Engineer: The surface this nanobody covers takes in one face of a helix, a short stretch of strand and the loops nearby, on a SWIM-type domain-containing protein from Sulfolobaceae.

The target sequence is: MIIITSINNNIVEGLVGARCAAGHYKVKIKINEFKIVDSECECGQKFCRHTVQLYLHYMRVKNNVNHHKTIG

The starting nanobody is: AVQLQASGGGFVQPGGSLRLSCAASGFTGTYSSMGWFRQAPGKEREFVSSILSVGGITNYADSVKGRFTISRDNSKNTVYLQMNSLRAEDTATYYCAKYVLDIGYGITDYWGQGTQVTVSS

The two are predicted to dock like this:
């Protein structure tokens, strides 16, 4: 339940879903090639679990696009 | 005490290979990344490569893609940088770095001592 909604100039925005039916958190991260530099999340905590989940999802998608680029 | 111990630098001819090692000790945390930066005289420090603690996802600067490989041995808490097809422009002091995020606690950056890599004929 992780959706990337925007990628712009090392800023990634997304929705990170809760396991319950209560919805999702809007998350915004600033990154560089090495680390998460800054974050904002609707949960109110910086560098929360939702921040890490969004970052890992982005990194997986980034790698998968490179591996699957030849199809389509 | 938290320590990053980098080694493996030296002199090598163009086209040669070196393997750098960075051993980490005293670290705890939920999420981390380890990697390498380098700095040549008169230049700013630049990113070389990194590897995430979760999923083993790697990242490389464009200038080293296809020539350098980062890897990790979890049993030894050690990260390696295999440098192949070395060029004169790879000459620099190479620094190991670690970024640790403890969810609910904060983030911390750690830097090791540099190891010199010199590529010269």
């Amino acid at each position: 339940m992780i959706i990337i909604t925007s990628i712009n100039n090392n800023i990634v925005e997304g929705l990170v879903g809760a396991r319950c039916a209560a919805g999702h958190y809007k998350v915004k991260i600033k990154i560089n090639e090495f680390k998460i530099v800054d974050s904002e999340c609707e949960c109110g905590q910086k560098f929360c679990r939702h921040t890490v989940q969004l970052y890992l999802h982005y990194m997986r998608v980034k790698n998968n696009v490179n591996h699957h680029k030849t199809i389509g | 005490a938290v320590q990053l111990q980098a080694s493996g630098g030296g002199f090598v001819q163009p086209g040669g290979s070196l393997r750098l090692s960075c051993a980490a000790s005293g670290f705890t945390g939920t999420y981390s990344s380890m990697g390498w930066f380098r700095q040549a005289p008169g230049k700013e420090r630049e990113f070389v490569s990194s590897i995430l603690s979760v999923g083993g996802i790697t990242n490389y600067a464009d200038s080293v893609k296809g020539r350098f490989t980062i890897s990790r041995d979890n049993s030894k808490n050690t990260v390696y940088l295999q440098m192949n097809s070395l060029r004169a422009e790879d000459t620099a002091t190479y620094y190991c770095a670690k970024y640790v995020l403890d969810i609910g606690y904060g983030i911390t950056d750690y830097w090791g001592q540099g190891t010199q890599v010199t590529v010269s004929s």

How do they fit together?

Analyst: Every structure and outcome here is a computed prediction, with no experimental check. Numbering runs sequentially along each chain and follows no antibody scheme. The binder's three CDR loops reach the target helix, while its framework residues Phe37 and Phe47 help surround target Phe34. Binder Asp109 forms a salt bridge with target Lys35.

Engineer: In the binder's CDR3, Ile103 rests against target Cys48, Arg49 and Val52. What does I103Y do?

Analyst: Predicted affinity falls, so isoleucine stays. The mutant has no reliable placement on the target. The larger ring may be hard to accommodate in this design, but there are no contacts to confirm that.

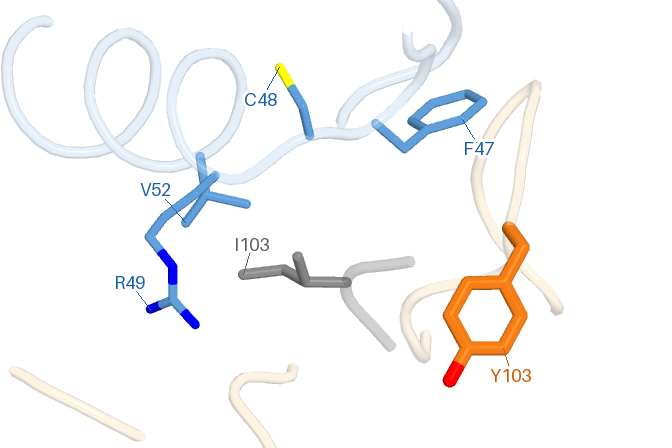
I103Y is overlaid on the earlier pose, with the old side chain gray, the new one orange, and target Phe47, Cys48, Arg49 and Val52 blue. In every panel, a dashed line is a polar contact in that particular model; some don't hold up in repeat predictions, and the text doesn't count them.

Engineer: Binder Tyr31, in CDR1, lies across Val52, Tyr55 and Leu56 of the target helix. What about Y31P?

Analyst: That mutant is predicted to bind more weakly, and its position is uncertain. Proline removes a broad aromatic surface and restricts the backbone, and either could explain the loss.

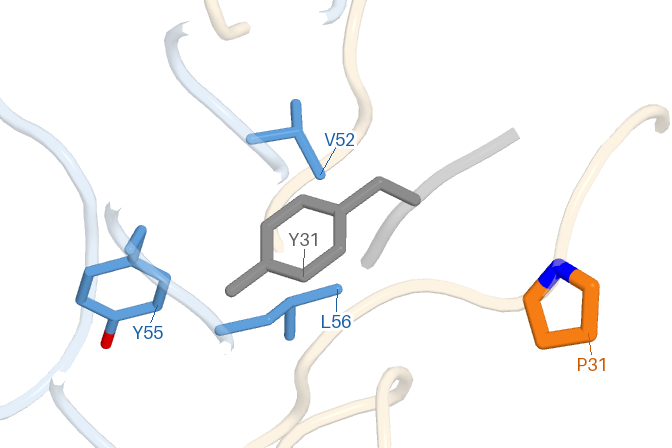
Y31P is laid onto the earlier pose beside target Val52, Tyr55 and Leu56.

Engineer: Gly55 in the binder's CDR2 makes no consistent contact. How does G55I fare?

Analyst: Predicted affinity rises, making this the best design so far. Ile55 lies against target Arg60, although binder Val54 loses its contact with target Leu56. The branched hydrocarbon probably adds useful packing along the nonpolar part of the arginine. G55I carries forward.

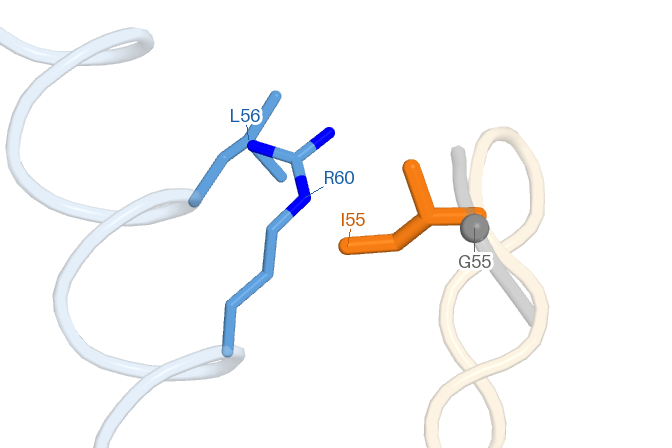
G55I is shown with target Leu56 and Arg60.

Engineer: Binder Gly104, in CDR3, only grazes target Gln45 and Phe47. What happens with G104N?

Analyst: It is predicted to bind worse than the best design so far, with no dependable arrangement on the target. The loop may need glycine's small size or its backbone freedom here.

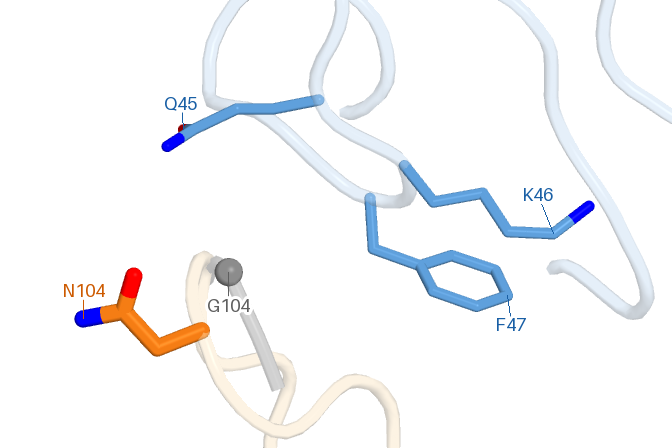
G104N appears beside target Gln45, Lys46 and Phe47.

Engineer: Asn59 in the binder's CDR2 hydrogen-bonds to the backbone of target Glu33. What does N59Y give?

Analyst: A large fall in predicted affinity. Its contacts cannot be assigned with confidence, but tyrosine is probably too long to reproduce the bond made by the short amide.

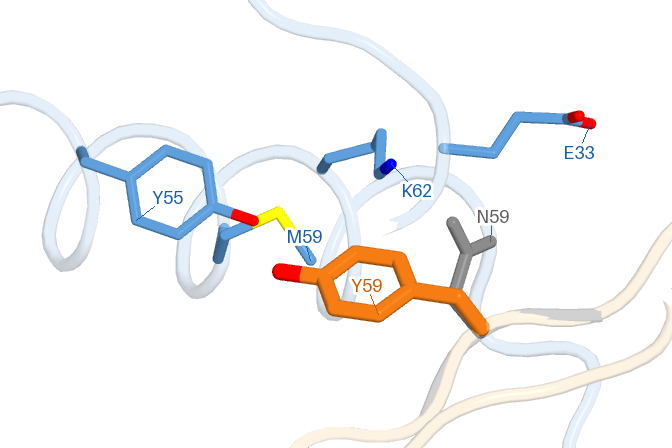
N59Y is overlaid on the earlier pose with target Glu33, Tyr55, Met59 and Lys62.

Engineer: Binder Gly106, in CDR3, has no regular partner on the target. And G106R?

Analyst: The edit is predicted to be damaging, and no clear binding mode emerges. With no steady contact to lose, the cause is unclear, though a long, charged side chain might disturb the loop's shape.

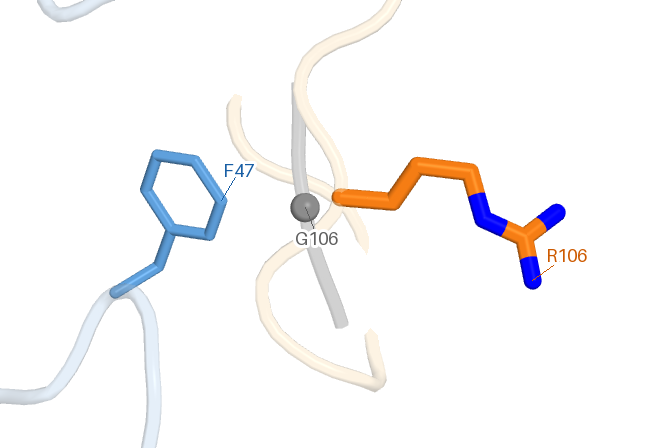
G106R is laid onto the earlier pose near target Phe47.

Engineer: Tyr99 in the binder's CDR3 touches target Phe34 and Lys35. How does Y99W compare?

Analyst: This mutant is predicted to bind far more weakly and cannot be placed reliably. Tryptophan's double ring plausibly crowds the space around target Phe34.

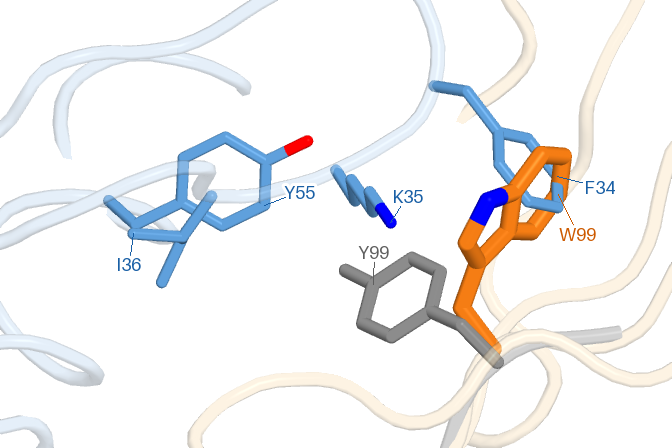
Y99W is superimposed on the earlier pose with target Phe34, Lys35, Ile36 and Tyr55.

Engineer: Binder Ser33, in CDR1, just brushes target Phe34. What follows from S33D?

Analyst: Predicted affinity falls sharply, and the bound arrangement is unresolved. A likely cost is taking a negative charge out of water and setting it beside an aromatic side chain.

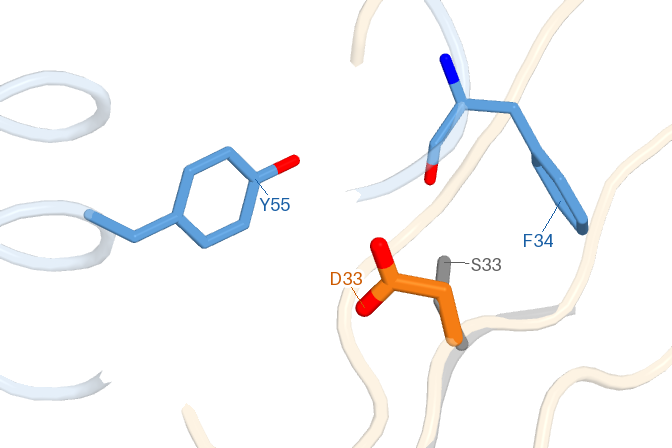
S33D is overlaid on the earlier pose beside target Phe34 and Tyr55.

Engineer: Gly35, in the same binder loop, also has only a glancing contact with target Phe34. What about G35Q?

Analyst: It is predicted to bind worse, without a trustworthy set of contacts. Glycine may leave room for the target's ring that glutamine would fill.

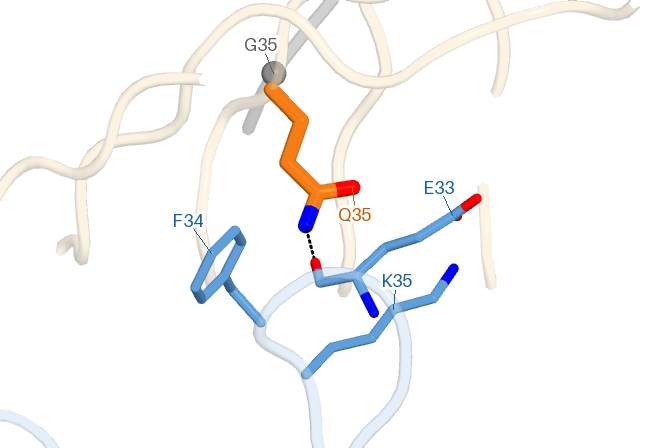
G35Q is shown with target Glu33, Phe34 and Lys35.

Engineer: Back at binder Asn59, with its bond to the target Glu33 backbone, what does N59G do?

Analyst: That is predicted to be severely damaging, and the mutant's placement is uncertain. Since both a larger and a smaller residue fare badly, crowding alone is a poor explanation. The asparagine's hydrogen bond probably matters.

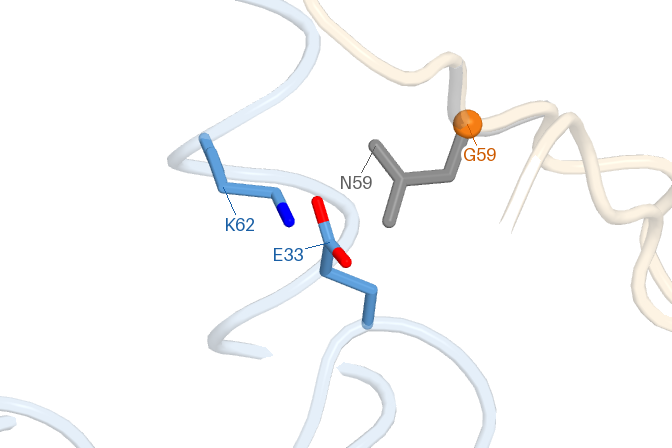
N59G is laid onto the earlier pose near target Glu33 and Lys62.

Engineer: In the best design so far, binder Ile103 contacts target Cys48 and Arg49. How does I103P fare?

Analyst: It is predicted to be tolerated, with no clear gain, so isoleucine stays. Proline keeps only the Cys48 contact, suggesting that packing against Arg49 contributes little here.

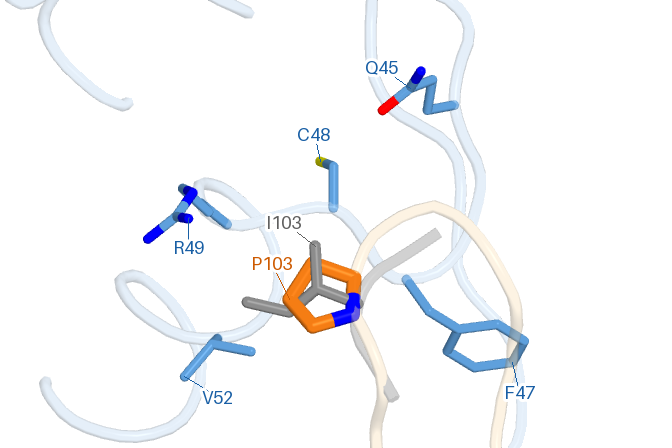
I103P appears with target Gln45, Phe47, Cys48, Arg49 and Val52.

Engineer: Binder Tyr99 still sits against target Phe34 and Lys35. What happens with Y99S?

Analyst: The mutant is predicted to bind far more tightly and becomes the best design so far, carrying G55I and Y99S. Ser99 touches the same target residues, while binder Ser33 now packs against target Phe34 and hydrogen-bonds to its backbone. The smaller side chain seems to let that target loop settle closer, which also fits the poor result with tryptophan. An edit's new contacts can appear at a different residue.

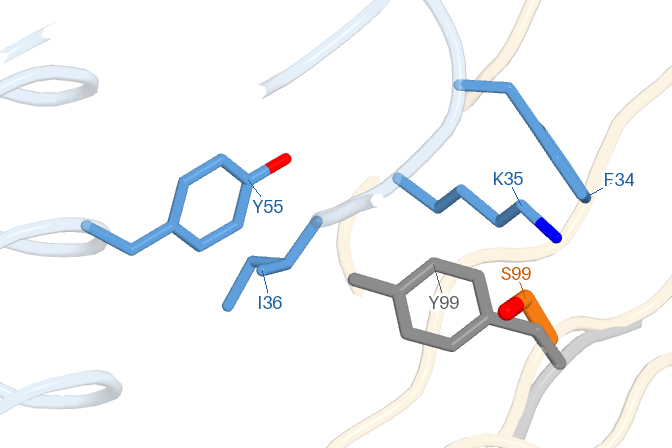
Y99S is shown with target Phe34, Lys35, Ile36 and Tyr55.

Engineer: On this background, binder Ile103 meets target Cys48, Arg49 and Val52. What does I103Y do here?

Analyst: Predicted affinity is about unchanged, and the edit is not kept. Tyrosine reaches the same partners. It is predicted to be damaging in the starting design, so perhaps a better fit elsewhere makes this position more forgiving.

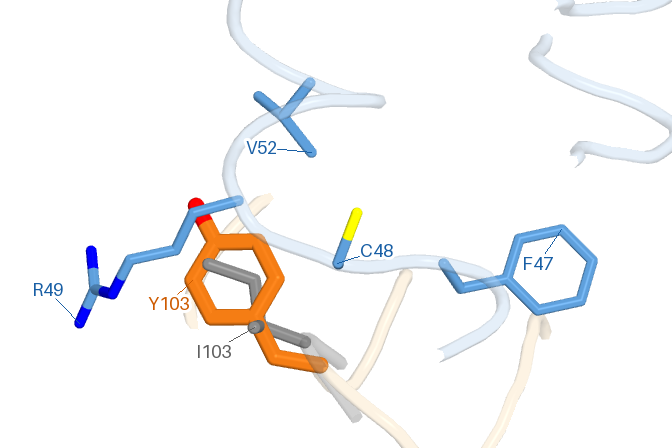
I103Y appears beside target Phe47, Cys48, Arg49 and Val52.

Engineer: And I103P, replacing that same isoleucine against target Cys48, Arg49 and Val52?

Analyst: It is predicted to bind about as well as the best design so far, which stays as it is. Proline now touches only Arg49, so no single contact at this position appears essential.

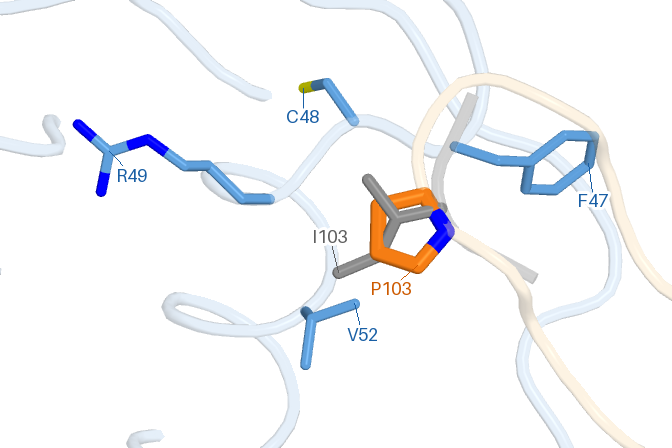
I103P is shown with target Phe47, Cys48, Arg49 and Val52.

Engineer: Binder Ser33 now lies against target Phe34 and bonds to its backbone. What about S33E?

Analyst: Predicted affinity falls steeply, leaving no convincing bound structure. Glutamate presumably cannot replace the short hydroxyl's bond and, like aspartate, brings charge into a confined spot.

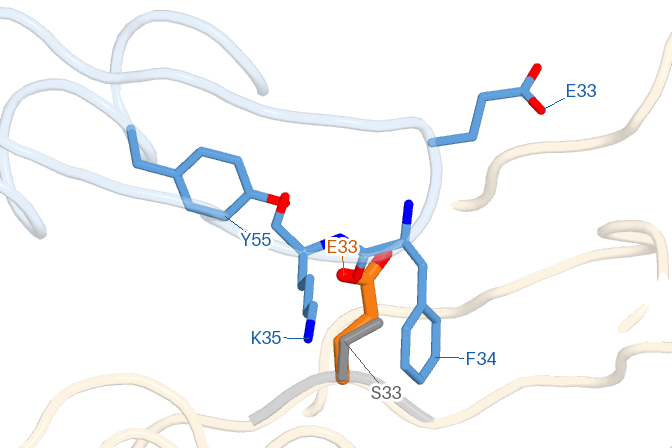
S33E is overlaid on the earlier pose with target Glu33, Phe34, Lys35 and Tyr55.

Engineer: Ser50 in the binder's CDR2 hydrogen-bonds to the target Glu33 backbone and touches target Phe34. How does S50R compare?

Analyst: The edit is predicted to be advantageous and joins G55I and Y99S in the best design so far. Arg50 keeps the Phe34 contact but loses the hydrogen bond, and binder Val54 regains target Leu56. The longer side chain may pack better. Its charge might also suit nearby target Glu33, but no salt bridge is modelled, so the contacts only partly explain the gain.

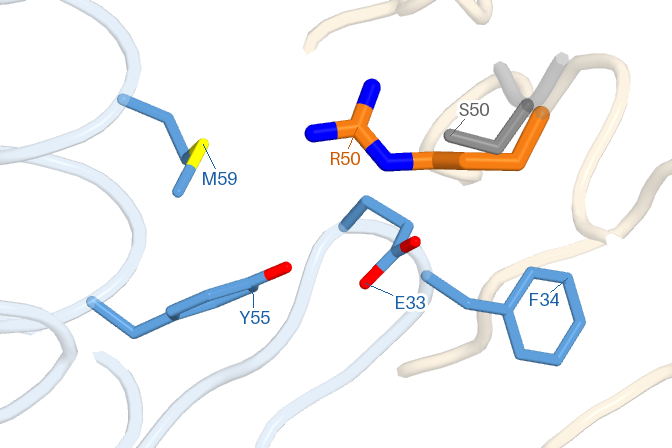
S50R appears with target Glu33, Phe34, Tyr55 and Met59.

Engineer: Binder Leu52, also in CDR2, leans on target Tyr55 and Met59. What does L52V give?

Analyst: This mutant is predicted to bind more weakly, so leucine stays. Valine keeps target Tyr55 but loses Met59. Binder Arg50 gains a hydrogen bond to the target Glu33 backbone, and binder Leu101 picks up target Ile36, yet these apparently do not make up for the shorter reach.

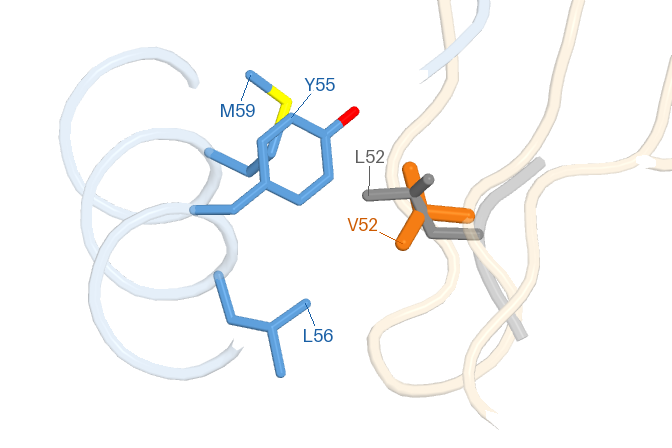
L52V is shown beside target Tyr55, Leu56 and Met59.

Engineer: Which design comes out best overall?

Analyst: The one with S50R, G55I and Y99S. It is predicted to bind far better than the start, though confidence in its modelled interface is only moderate.

Its sequence is: AVQLQASGGGFVQPGGSLRLSCAASGFTGTYSSMGWFRQAPGKEREFVSRILSVIGITNYADSVKGRFTISRDNSKNTVYLQMNSLRAEDTATYYCAKSVLDIGYGITDYWGQGTQVTVSS

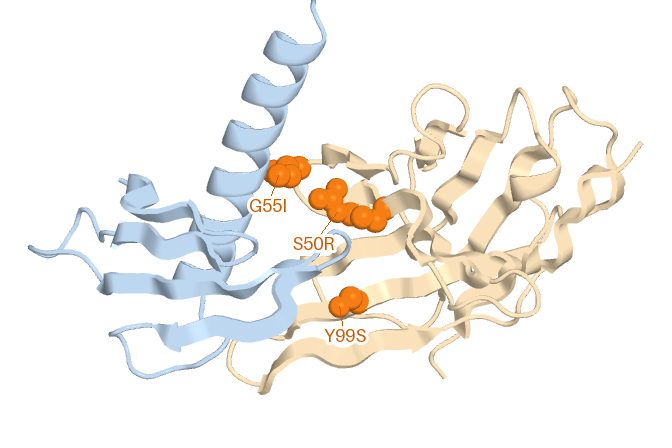
The whole final complex shows the target in pale blue and the binder in pale orange, with the S50R, G55I and Y99S side chains as orange spheres.

Engineer: What does this target want from a binder?

Analyst: The predictions favor a close, uncrowded pocket around target Phe34, lined by binder Ser33, Phe37, Phe47, Arg50, Ala97 and Ser99. On the binder, they favor small residues at 33, 35 and 99, arginine over serine at 50, and hydrogen bonds from Ser33 and Asn59 to the target backbone at Phe34 and Glu33, respectively.

Along the target helix, they favor hydrophobic side chains with enough reach: binder Tyr31 on target Val52, binder Leu52 on target Tyr55 and Met59, and binder Ile55 on target Leu56 and Arg60. Binder Val54, Ile57, Leu101 and Ile107 add packing, and Asp109 pairs with target Lys35, though no mutant tests those positions. Binder position 103 accepts tyrosine or proline once G55I and Y99S are present, without a predicted gain.

The binder edits that the predictions count against most are an acidic residue at 33, tryptophan at 99 and replacing Asn59. They also disfavor proline at 31, shortening Leu52, and the larger side chains tried in place of Gly35, Gly104 and Gly106.